# Reading a nanobody interface with an archaeal PqqD family protein

Target sequence: MLIPDDKIPVRLPVKWYFDDNIPNIIIIEYEKKFSKIESFLSKLLKSPTSVKRTLDVMNSRLWFLMDGNNNFSDIIDMMESEFKEDIIPSKQRITTSIMNFIELRLVTLLTKSEELCWSIEPFKIPNS

Starting nanobody sequence: QVKLQESGGGLVQPGESLTLSCAVSVRGIKFNSMGWYRQAPGKQREMVASIKLFGSTNYLDSVKGRFTVSRDNTKNTVKLQMNSLKPEDTAIYYCNAERYRNGVLLDYWGQGTQVTVSS

Backbone model:
């Protein structure tokens, strides 16, 4: 329920990128876990099995800050500087967002930044 | 070790434009705020323009509408577009960056670049 101040929330190596149209808005793509019936219907209908999630302004900025170089305390300070009263109560709201990301297996908590052994960079479409 | 390096200063005529640029020696650090200060001879250093990580800006009143600050968060660079330059804009311009670390706001400063607008 609580995130210690010195823990380091960090995004896992999932496909994400910036929206082309809205500045600093982040889109995450991840595979939806389907039941056998849902998986069958998806294939029958030729529908995509991945989910696009467009993050709102607050969560886009939070996502960008979770790069393995900021502990929870640093993240809170930076978010409060940007959003001021719009994010109050800031610690509770940011904790809820991070816990939701953890539940979706999009974010994890590190004890030290040296534990980071995966890319946190946005997906980059090859130019050629 | 964080080092800030300014470029783009020089001597110009009134009404001309300059673009200042500042590069940060390390990648991966997210600065809460980056910006520009200036100090004219015999005067105190003053904030000219600042820009927060996601684009909120603040300007000295005397430069509003003439100067534009921007940043590239991928490259950790900040730029100051200075249009309609006046002799009173003559100063050393300093790049500044701020980051939060464990409840402390840390400041980093460049060495400065001279901007001279002929009178």
């Amino acid at each position: 329920m609580l995130i210690p101040d010195d823990k380091i929330p960090v995004r896992l190596p999932v496909k994400w990128y910036f929206d082309d149209n809205i500045p600093n808005i982040i889109i995450i793509e991840y595979e939806k876990k389907f039941s056998k019936i849902e998986s069958f219907l998806s294939k029958l209908l030729k529908s995509p099995t991945s989910v696009k999630r467009t993050l709102d302004v607050m969560n886009s900025r939070l996502w960008f800050l979770m790069d393995g170089n900021n502990n929870f305390s640093d993240i809170i300070d930076m978010m409060e500087s940007e959003f001021k009263e719009d994010i109050i109560p800031s610690k509770q709201r940011i904790t809820t967002s991070i816990m939701n990301f953890i539940e979706l297996r999009l974010v994890t908590l590190l004890t030290k930044s040296e534990e980071l052994c995966w890319s946190i960079e946005p997906f980059k479409i090859p130019n050629s | 070790q964080v080092k800030l390096q300014e470029s783009g200063g020089g001597l110009v005529q009134p009404g001309e434009s300059l673009t200042l640029s500042c590069a940060v020696s390390v990648r991966g650090i997210k600065f809460n705020s980056m910006g520009w200060y200036r100090q004219a001879p015999g005067k105190q250093r003053e904030m000219v323009a600042s820009i927060k990580l996601f684009g909120s800006t603040n300007y000295l009143d005397s430069v509003k509408g003439r100067f534009t600050v921007s940043r590239d968060n991928t490259k950790n660079t900040v730029k100051l577009q200075m249009n309609s330059l006046k002799p009173e804009d003559t100063a050393i311009y300093y790049c500044n960056a701020e980051r939060y670390r464990n409840g402390v706001l840390l400041d980093y400063w460049g060495q400065g670049t001279q901007v001279t607008v002929s009178s």

The target is a PqqD family protein from Archaea, or possibly one domain of it. The nanobody starts on a largely helical site, where the hydrophobic target residues Phe64, Leu65 and Met78 lie among charged ones such as Arg61, Asp74, Asp77 and Glu82. All three binding loops, CDR1, CDR2 and CDR3, make contact.

Every structure and binding change here is a model's prediction, not an experimental observation. Residues are numbered sequentially along each chain, not by an antibody scheme. Mutations are always in the binder, and each trial is compared with the current lead, the best design so far.

## Trial 1: I29T, L53F, E98Q

In the starting design, Leu53 of CDR2 rests against target Phe64 and Leu65, while Ile29 (CDR1) and Glu98 (CDR3) make no steady contact. What follows from enlarging the first and changing the other two?

Prediction: The variant ranks far lower, with no reliable binding pose. The contacts cannot show which mutation is responsible.

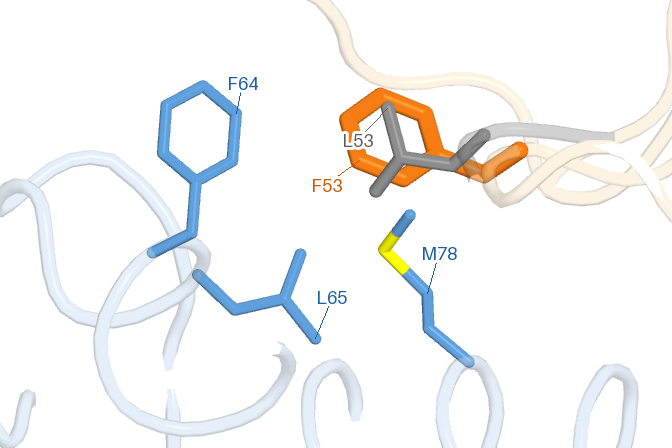
L53F near target Phe64, Leu65 and Met78, with the old side chain gray, the new one orange and target residues blue. Here and below, any dashes link polar atoms that lie close in one sampled model; some don't hold up in repeat predictions, and the text doesn't count them.

## Trial 2: I29T, K30D, L53F

I29T and L53F return, now with a charge reversal in CDR1. Lys30 forms a salt bridge with target Asp67 and lies against Phe64 and Leu65. How does this combination compare?

Prediction: It is predicted to boost binding and becomes the current lead. Asp30 pairs with target Arg61, Phe53 meets Asn24, Arg61 and Phe64, and Thr29 grazes Asp67 and Asn69. Binder Arg27 also gains a salt bridge to target Glu121. The contrast with trial 1 suggests that K30D helps, that E98Q hurts, or both.

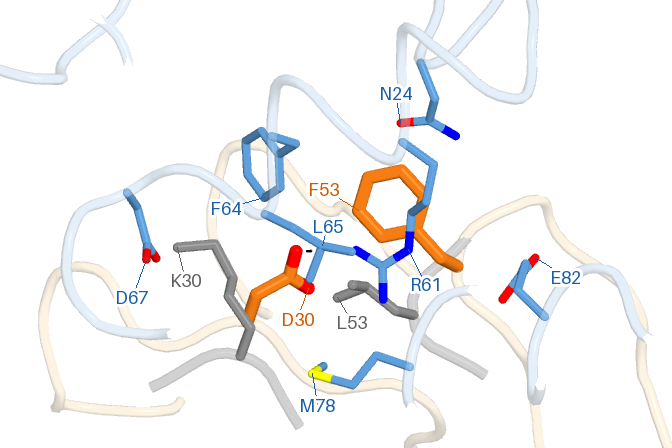
K30D and L53F among target Asn24, Arg61, Phe64, Leu65 and Asp67.

## Trial 3: D30S, F54V, Y100L

Asp30 pairs with target Arg61, Phe54 (CDR2) spans Asn24, Val57, Arg61, Glu82 and Phe83, and Tyr100 (CDR3) covers Asp77 and Met78. What do smaller side chains do here?

Prediction: The variant is expected to be a weaker binder. Ser30 loses the salt bridge and Val54 keeps only Glu82 and Phe83, although Leu100 retains both partners. Binder Arg101 also loses its salt bridge to target Asp74. Reduced packing and charge pairing probably share the cost.

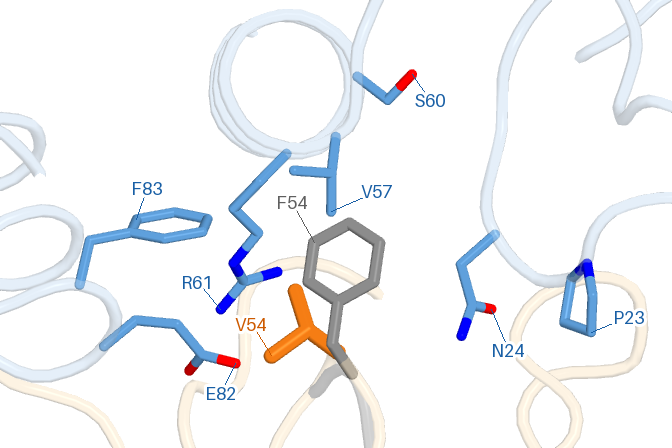
F54V beside target Asn24, Val57, Arg61, Glu82 and Phe83.

## Trial 4: R27N, K52D, R101L

Arg27 (CDR1) pairs with target Glu121. Lys52 (CDR2) hydrogen-bonds to the Ser81 backbone near the like-charged Lys84, and Arg101 (CDR3) engages Asn69 and Asp74. What happens without these three positive charges?

Prediction: The mutations are predicted to destabilize the complex greatly, leaving no dependable pose. Removing two salt bridges while adding a carboxylate near an acid-rich surface is a plausible cause.

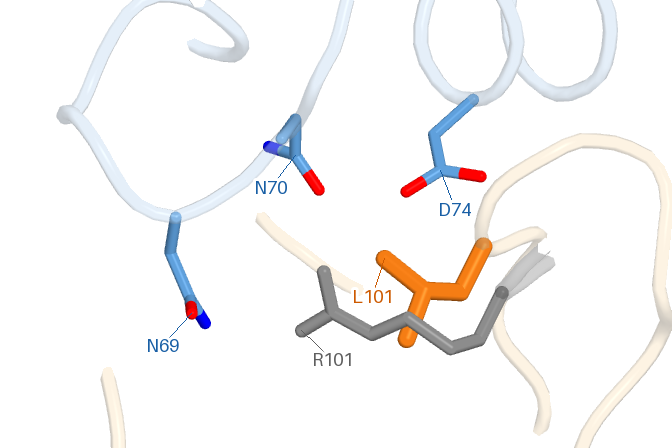
R101L overlaid on the earlier pose, near target Asn69, Asn70 and Asp74.

## Trial 5: K52P, R101K, N102G

Lys52 and Arg101 again start with those contacts, and Asn102 (CDR3) bonds through its backbone to target Asp74. How do proline, lysine and glycine fare?

Prediction: This design ranks higher and takes over as the current lead. Pro52 makes no steady contact, Lys101 only brushes target Asp74, and Gly102 keeps the backbone bond. Binder Phe54 gains target Ile25 and loses Phe83. Relief of repulsion with target Lys84 or altered loop shapes may help, but no mutation is isolated.

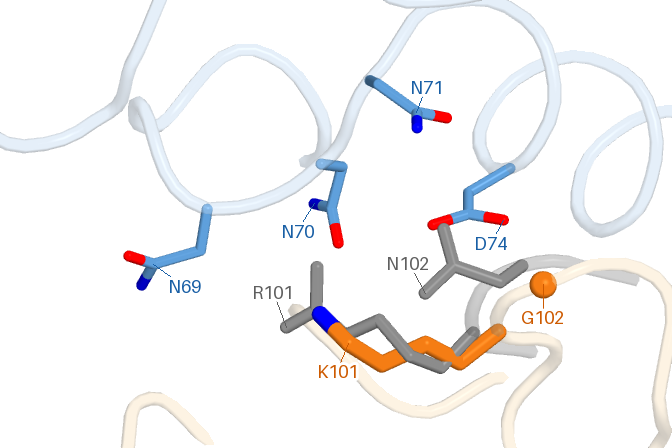
R101K and N102G beside target Asn69, Asn70, Asn71 and Asp74.

## Trial 6: R27N, F53L, Y100V

In the current lead, Arg27 pairs with target Glu121 and touches Asp67 and Ile120, close to the like-charged Arg11. Phe53 lies against Asn24, Arg61 and Phe64, and Tyr100 against Asp77, Met78 and Ser81. What does trimming all three do?

Prediction: Binding is predicted to diminish sharply, and the model finds no convincing pose. Each loop gives up a large side chain, so the losses may add up.

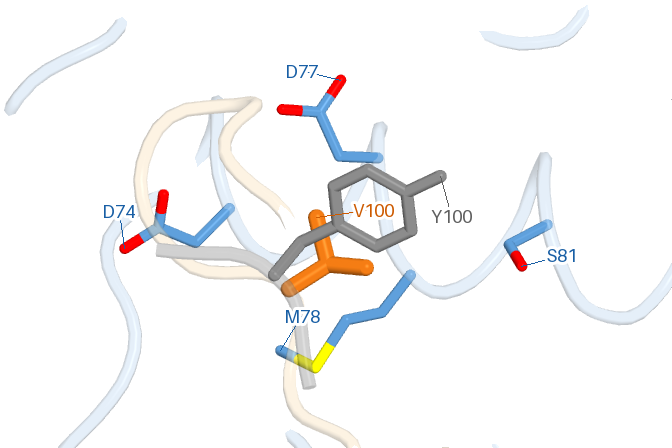
Y100V overlaid on the earlier pose, near target Asp74, Asp77, Met78 and Ser81.

## Trial 7: F53N, F54M, R99Q

Phe53 and Phe54 both flank target Asn24 and Arg61, while Arg99 (CDR3) hydrogen-bonds to Asn70 and leans on Met78. What is the effect of exchanging two rings and a charge?

Prediction: The variant ranks far lower and has no trustworthy pose. Small, polar asparagine and flexible methionine may be poor substitutes for flat aromatic surfaces, though R99Q could also contribute.

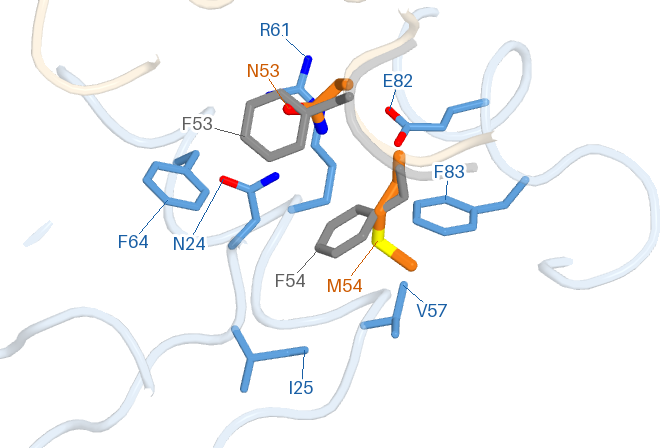
F54M and F53N overlaid on the earlier pose, near target Asn24, Ile25, Val57, Arg61 and Phe64.

## Trial 8: R27F, T29W, G103K

Arg27 holds the salt bridge to target Glu121. Thr29 touches Phe64 and bonds to Arg61 through its backbone, and Gly103 (CDR3) skims Asp74 and Asp77. How do two rings and a lysine compare?

Prediction: A much weaker binder is expected, with no settled pose. Lysine could in principle pair with the aspartates, but the lost salt bridge or crowding by tryptophan may outweigh that.

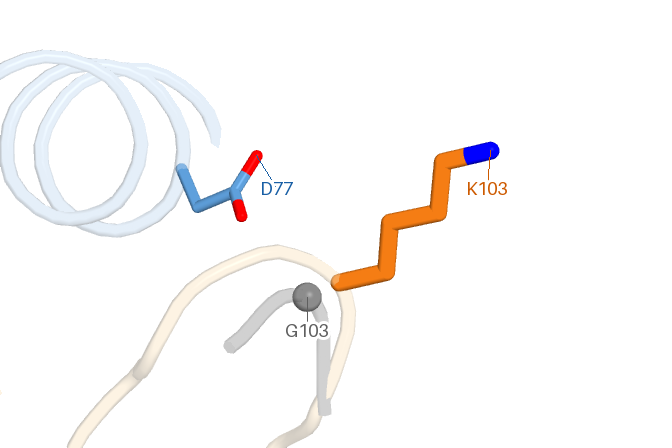
G103K overlaid on the earlier pose, near target Asp77.

## Trial 9: T29R, D30N, F53N

Thr29 and Phe53 both contact target Arg61 and Phe64. In this lead, Asp30 no longer pairs with Arg61, and instead hydrogen-bonds to Asn69 and Asn70 near the like-charged Asp67. What does a more positive, more polar set do?

Prediction: It is predicted to destabilize the complex severely, and no pose is reliable. Arg29 may repel target Arg61, and Asn53 offers little surface for packing.

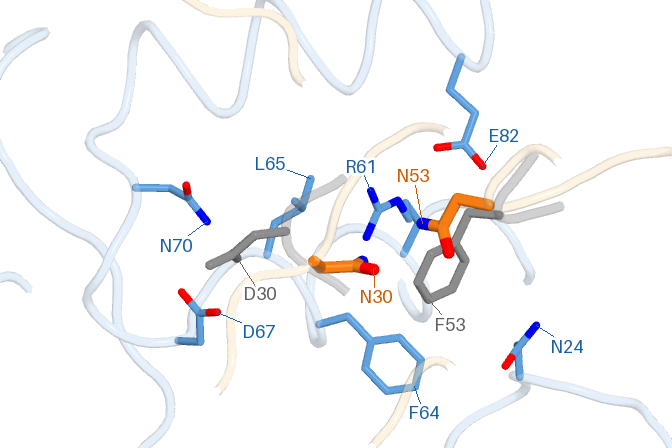
D30N and F53N overlaid on the earlier pose, near target Asn24, Arg61, Phe64, Asp67 and Asn70.

## Trial 10: Y100K

Tyr100 covers target Asp77, Met78 and Ser81. How does a lone change to lysine fare beside that aspartate?

Prediction: The mutation is predicted to diminish binding. Lys100 touches target Asp77 and Ser81 but forms no salt bridge and loses Met78. Backbone bonds from binder Phe54 and Gly102 also disappear, while Gly103 gains one to target Asp77. Covering the methionine seems more useful here than adding charge.

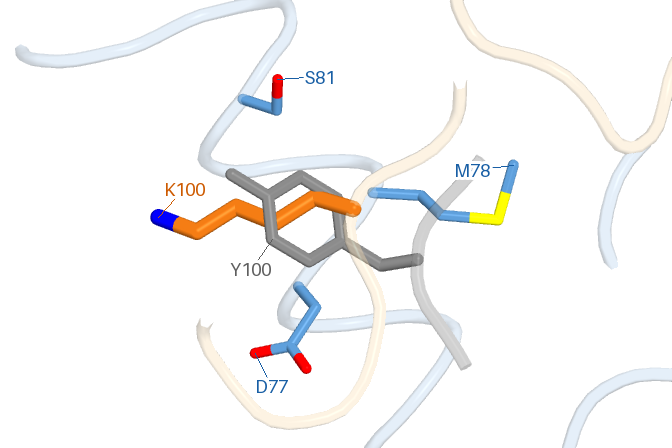
Y100K beside target Asp77, Met78 and Ser81.

## Trial 11: R27K, F53Y, Y100L

Arg27 pairs with target Glu121, Phe53 meets Asn24, Arg61 and Phe64, and Tyr100 covers Met78 and its neighbors. What comes of keeping the charge, adding a hydroxyl and swapping a ring for leucine?

Prediction: The design ranks far lower, without a credible pose. Leu100 kept its contacts in trial 3, so shorter reach at 27 or the hydroxyl at 53 may matter, but the cause is unresolved.

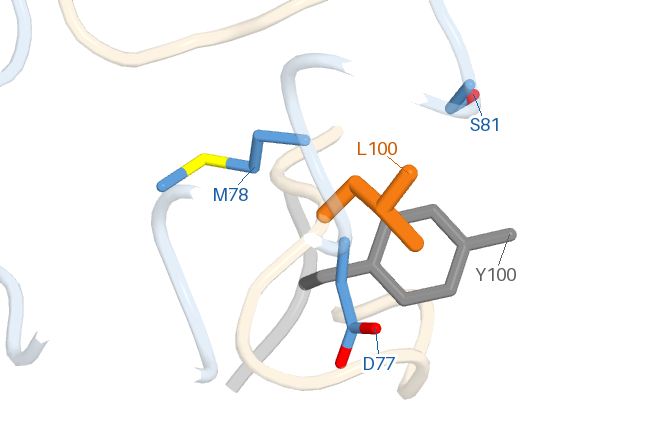
Y100L overlaid on the earlier pose, near target Asp77, Met78 and Ser81.

## Trial 12: D30E, F53Y, G102P

Asp30 bonds to target Asn69 and Asn70, Phe53 sits against Arg61 and Phe64, and the Gly102 backbone bonds to Asp74. What do a longer acid, a hydroxyl and a proline bring?

Prediction: The variant is expected to be a far weaker binder, and its placement is uncertain. Proline restricts the backbone and lacks an amide hydrogen, which could break the bond to target Asp74. The other mutations may add strain.

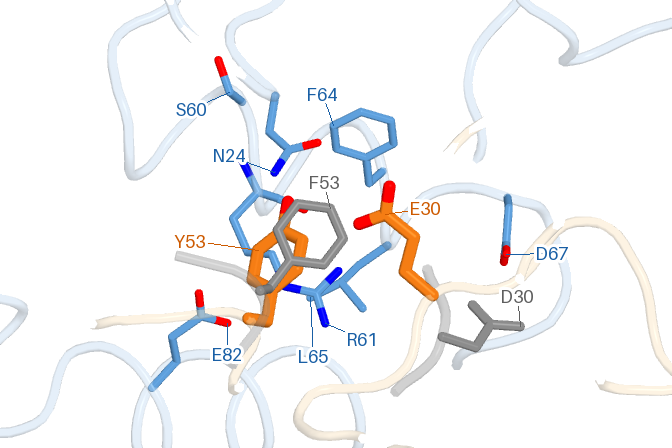
F53Y and D30E overlaid on the earlier pose, near target Asn24, Arg61, Phe64 and Asp67.

## Trial 13: S33D

Ser33 in CDR1 has no steady contact with the target. What does a negative charge do here?

Prediction: S33D is predicted to stabilize the complex, and this design becomes the current lead. Asp33 makes no steady contact either. Binder Phe54 gains target Ser60, and binder Arg71 no longer sits close to the like-charged target Arg61. The effect appears indirect, perhaps through loop positioning.

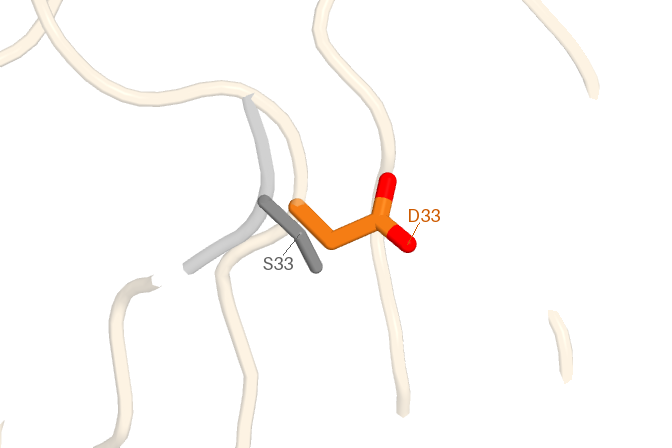
S33D, with no target residue close enough to be drawn.

## Trial 14: R99D

Arg99 hydrogen-bonds to target Asn70 and rests on Met78. What does reversing its charge do?

Prediction: This single mutation is predicted to diminish binding greatly, leaving no reliable pose. Aspartate probably cannot reach the same partners, and it may be repelled by nearby target Asp74.

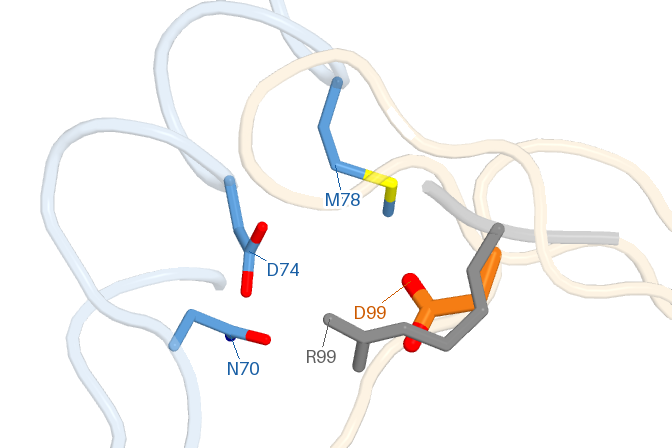
R99D overlaid on the earlier pose, near target Asn70, Asp74 and Met78.

## Trial 15: D30P, F54Y, G102T

Asp30 bonds to target Asn69 and Asn70, Phe54 nestles among Asn24, Ile25, Val57, Ser60 and Arg61, and Gly102 bonds to Asp74. How do proline, tyrosine and threonine compare?

Prediction: The variant ranks far lower, with no dependable pose. Proline removes the carboxylate, tyrosine may crowd its niche, and threonine may restrict CDR3. Their shares cannot be separated.

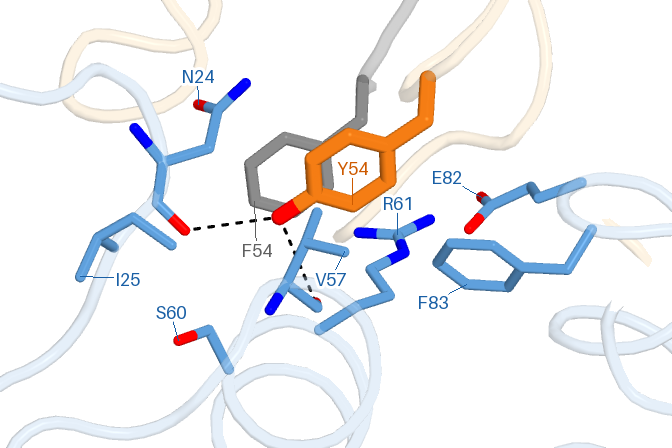
F54Y among target Asn24, Ile25, Val57, Ser60 and Arg61.

## Trial 16: R27M, N32M, R99H

Arg27 pairs with target Glu121, Asn32 (CDR1) hydrogen-bonds to Arg61 and the Met78 backbone, and Arg99 bonds to Asn70. What is the effect of two methionines and a histidine?

Prediction: The complex is predicted to be strongly destabilized, and no clear pose emerges. Methionine is unlikely to replace those polar links, and histidine is shorter than arginine and mostly neutral.

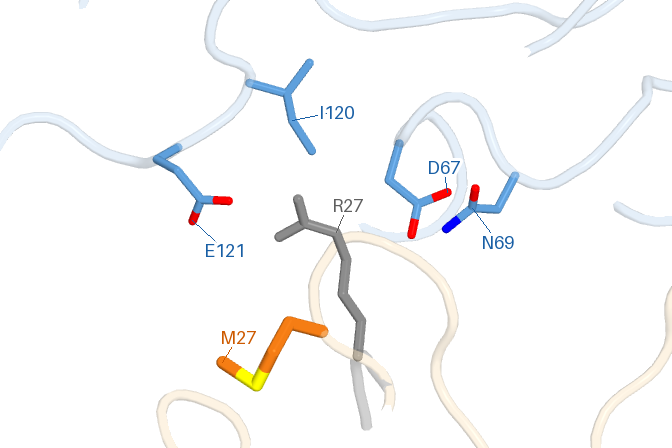
R27M overlaid on the earlier pose, near target Asp67, Asn69, Ile120 and Glu121.

## Trial 17: R27K, T29W, F53I

Arg27 reaches target Glu121, while Thr29 and Phe53 both touch Arg61 and Phe64. What happens when a ring is added at 29 and removed at 53, with lysine at 27?

Prediction: A much weaker binder is expected, again without a trustworthy pose. Tryptophan may crowd target Phe64 and branched isoleucine may fit poorly, though R27K could contribute too.

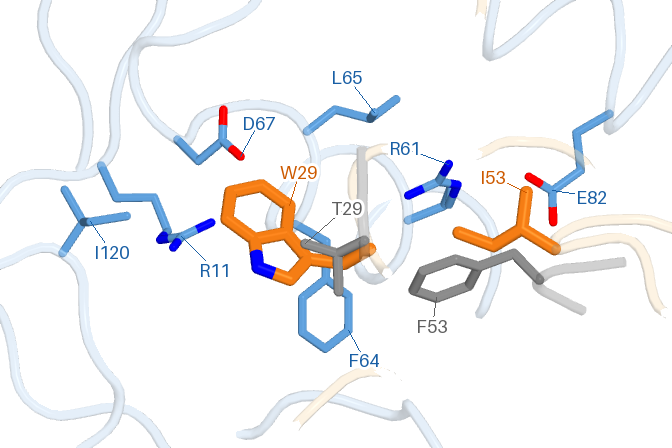
F53I and T29W overlaid on the earlier pose, near target Arg61, Phe64, Leu65 and Asp67.

## The overall best design

The best design comes from trial 13 and carries I29T, K30D, S33D, K52P, L53F, R101K and N102G. It ranks far higher than the start, and its predicted interface is confident.

Final nanobody sequence: QVKLQESGGGLVQPGESLTLSCAVSVRGTDFNDMGWYRQAPGKQREMVASIPFFGSTNYLDSVKGRFTVSRDNTKNTVKLQMNSLKPEDTAIYYCNAERYKGGVLLDYWGQGTQVTVSS

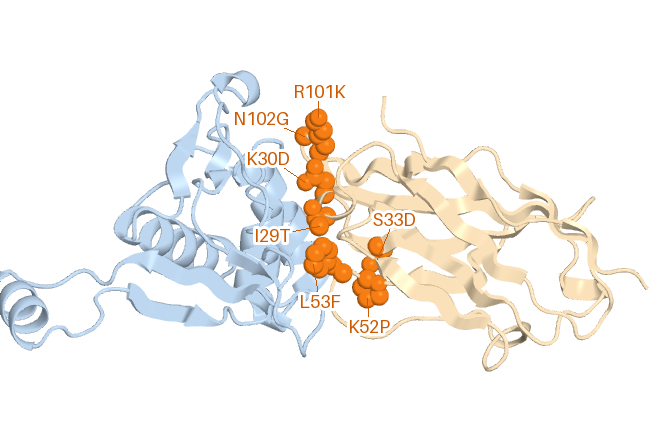
The final complex, with the target pale blue, the binder pale orange and side chains that differ from the start as orange spheres.

## What this target wants from a binder

The predictions favor a pair of CDR2 phenylalanines around target Asn24 and Arg61, with Phe53 reaching Phe64 and Phe54 reaching Ile25 and Val57. Every replacement of either ranks lower, though always alongside other mutations.

In CDR1, they favor Arg27 for target Glu121, a compact Thr29 against Phe64, and the short polar side chains of Asp30 and Asn32 for hydrogen bonds. This support also comes from combined mutations. Asp33 helps as a single change, despite making no steady contact.

In CDR3, single mutations support a long, positive Arg99 and an aromatic Tyr100, both against target Met78. Gly102 keeps a backbone bond to target Asp74, and the binder's original Lys52 and Arg101 prove replaceable.

The clearest things to avoid are aspartate at binder position 99 and lysine at 100. More tentatively, the predictions disfavor bulk at 29, proline at 30 or 102, and even conservative substitutions at 27, 53 and 54.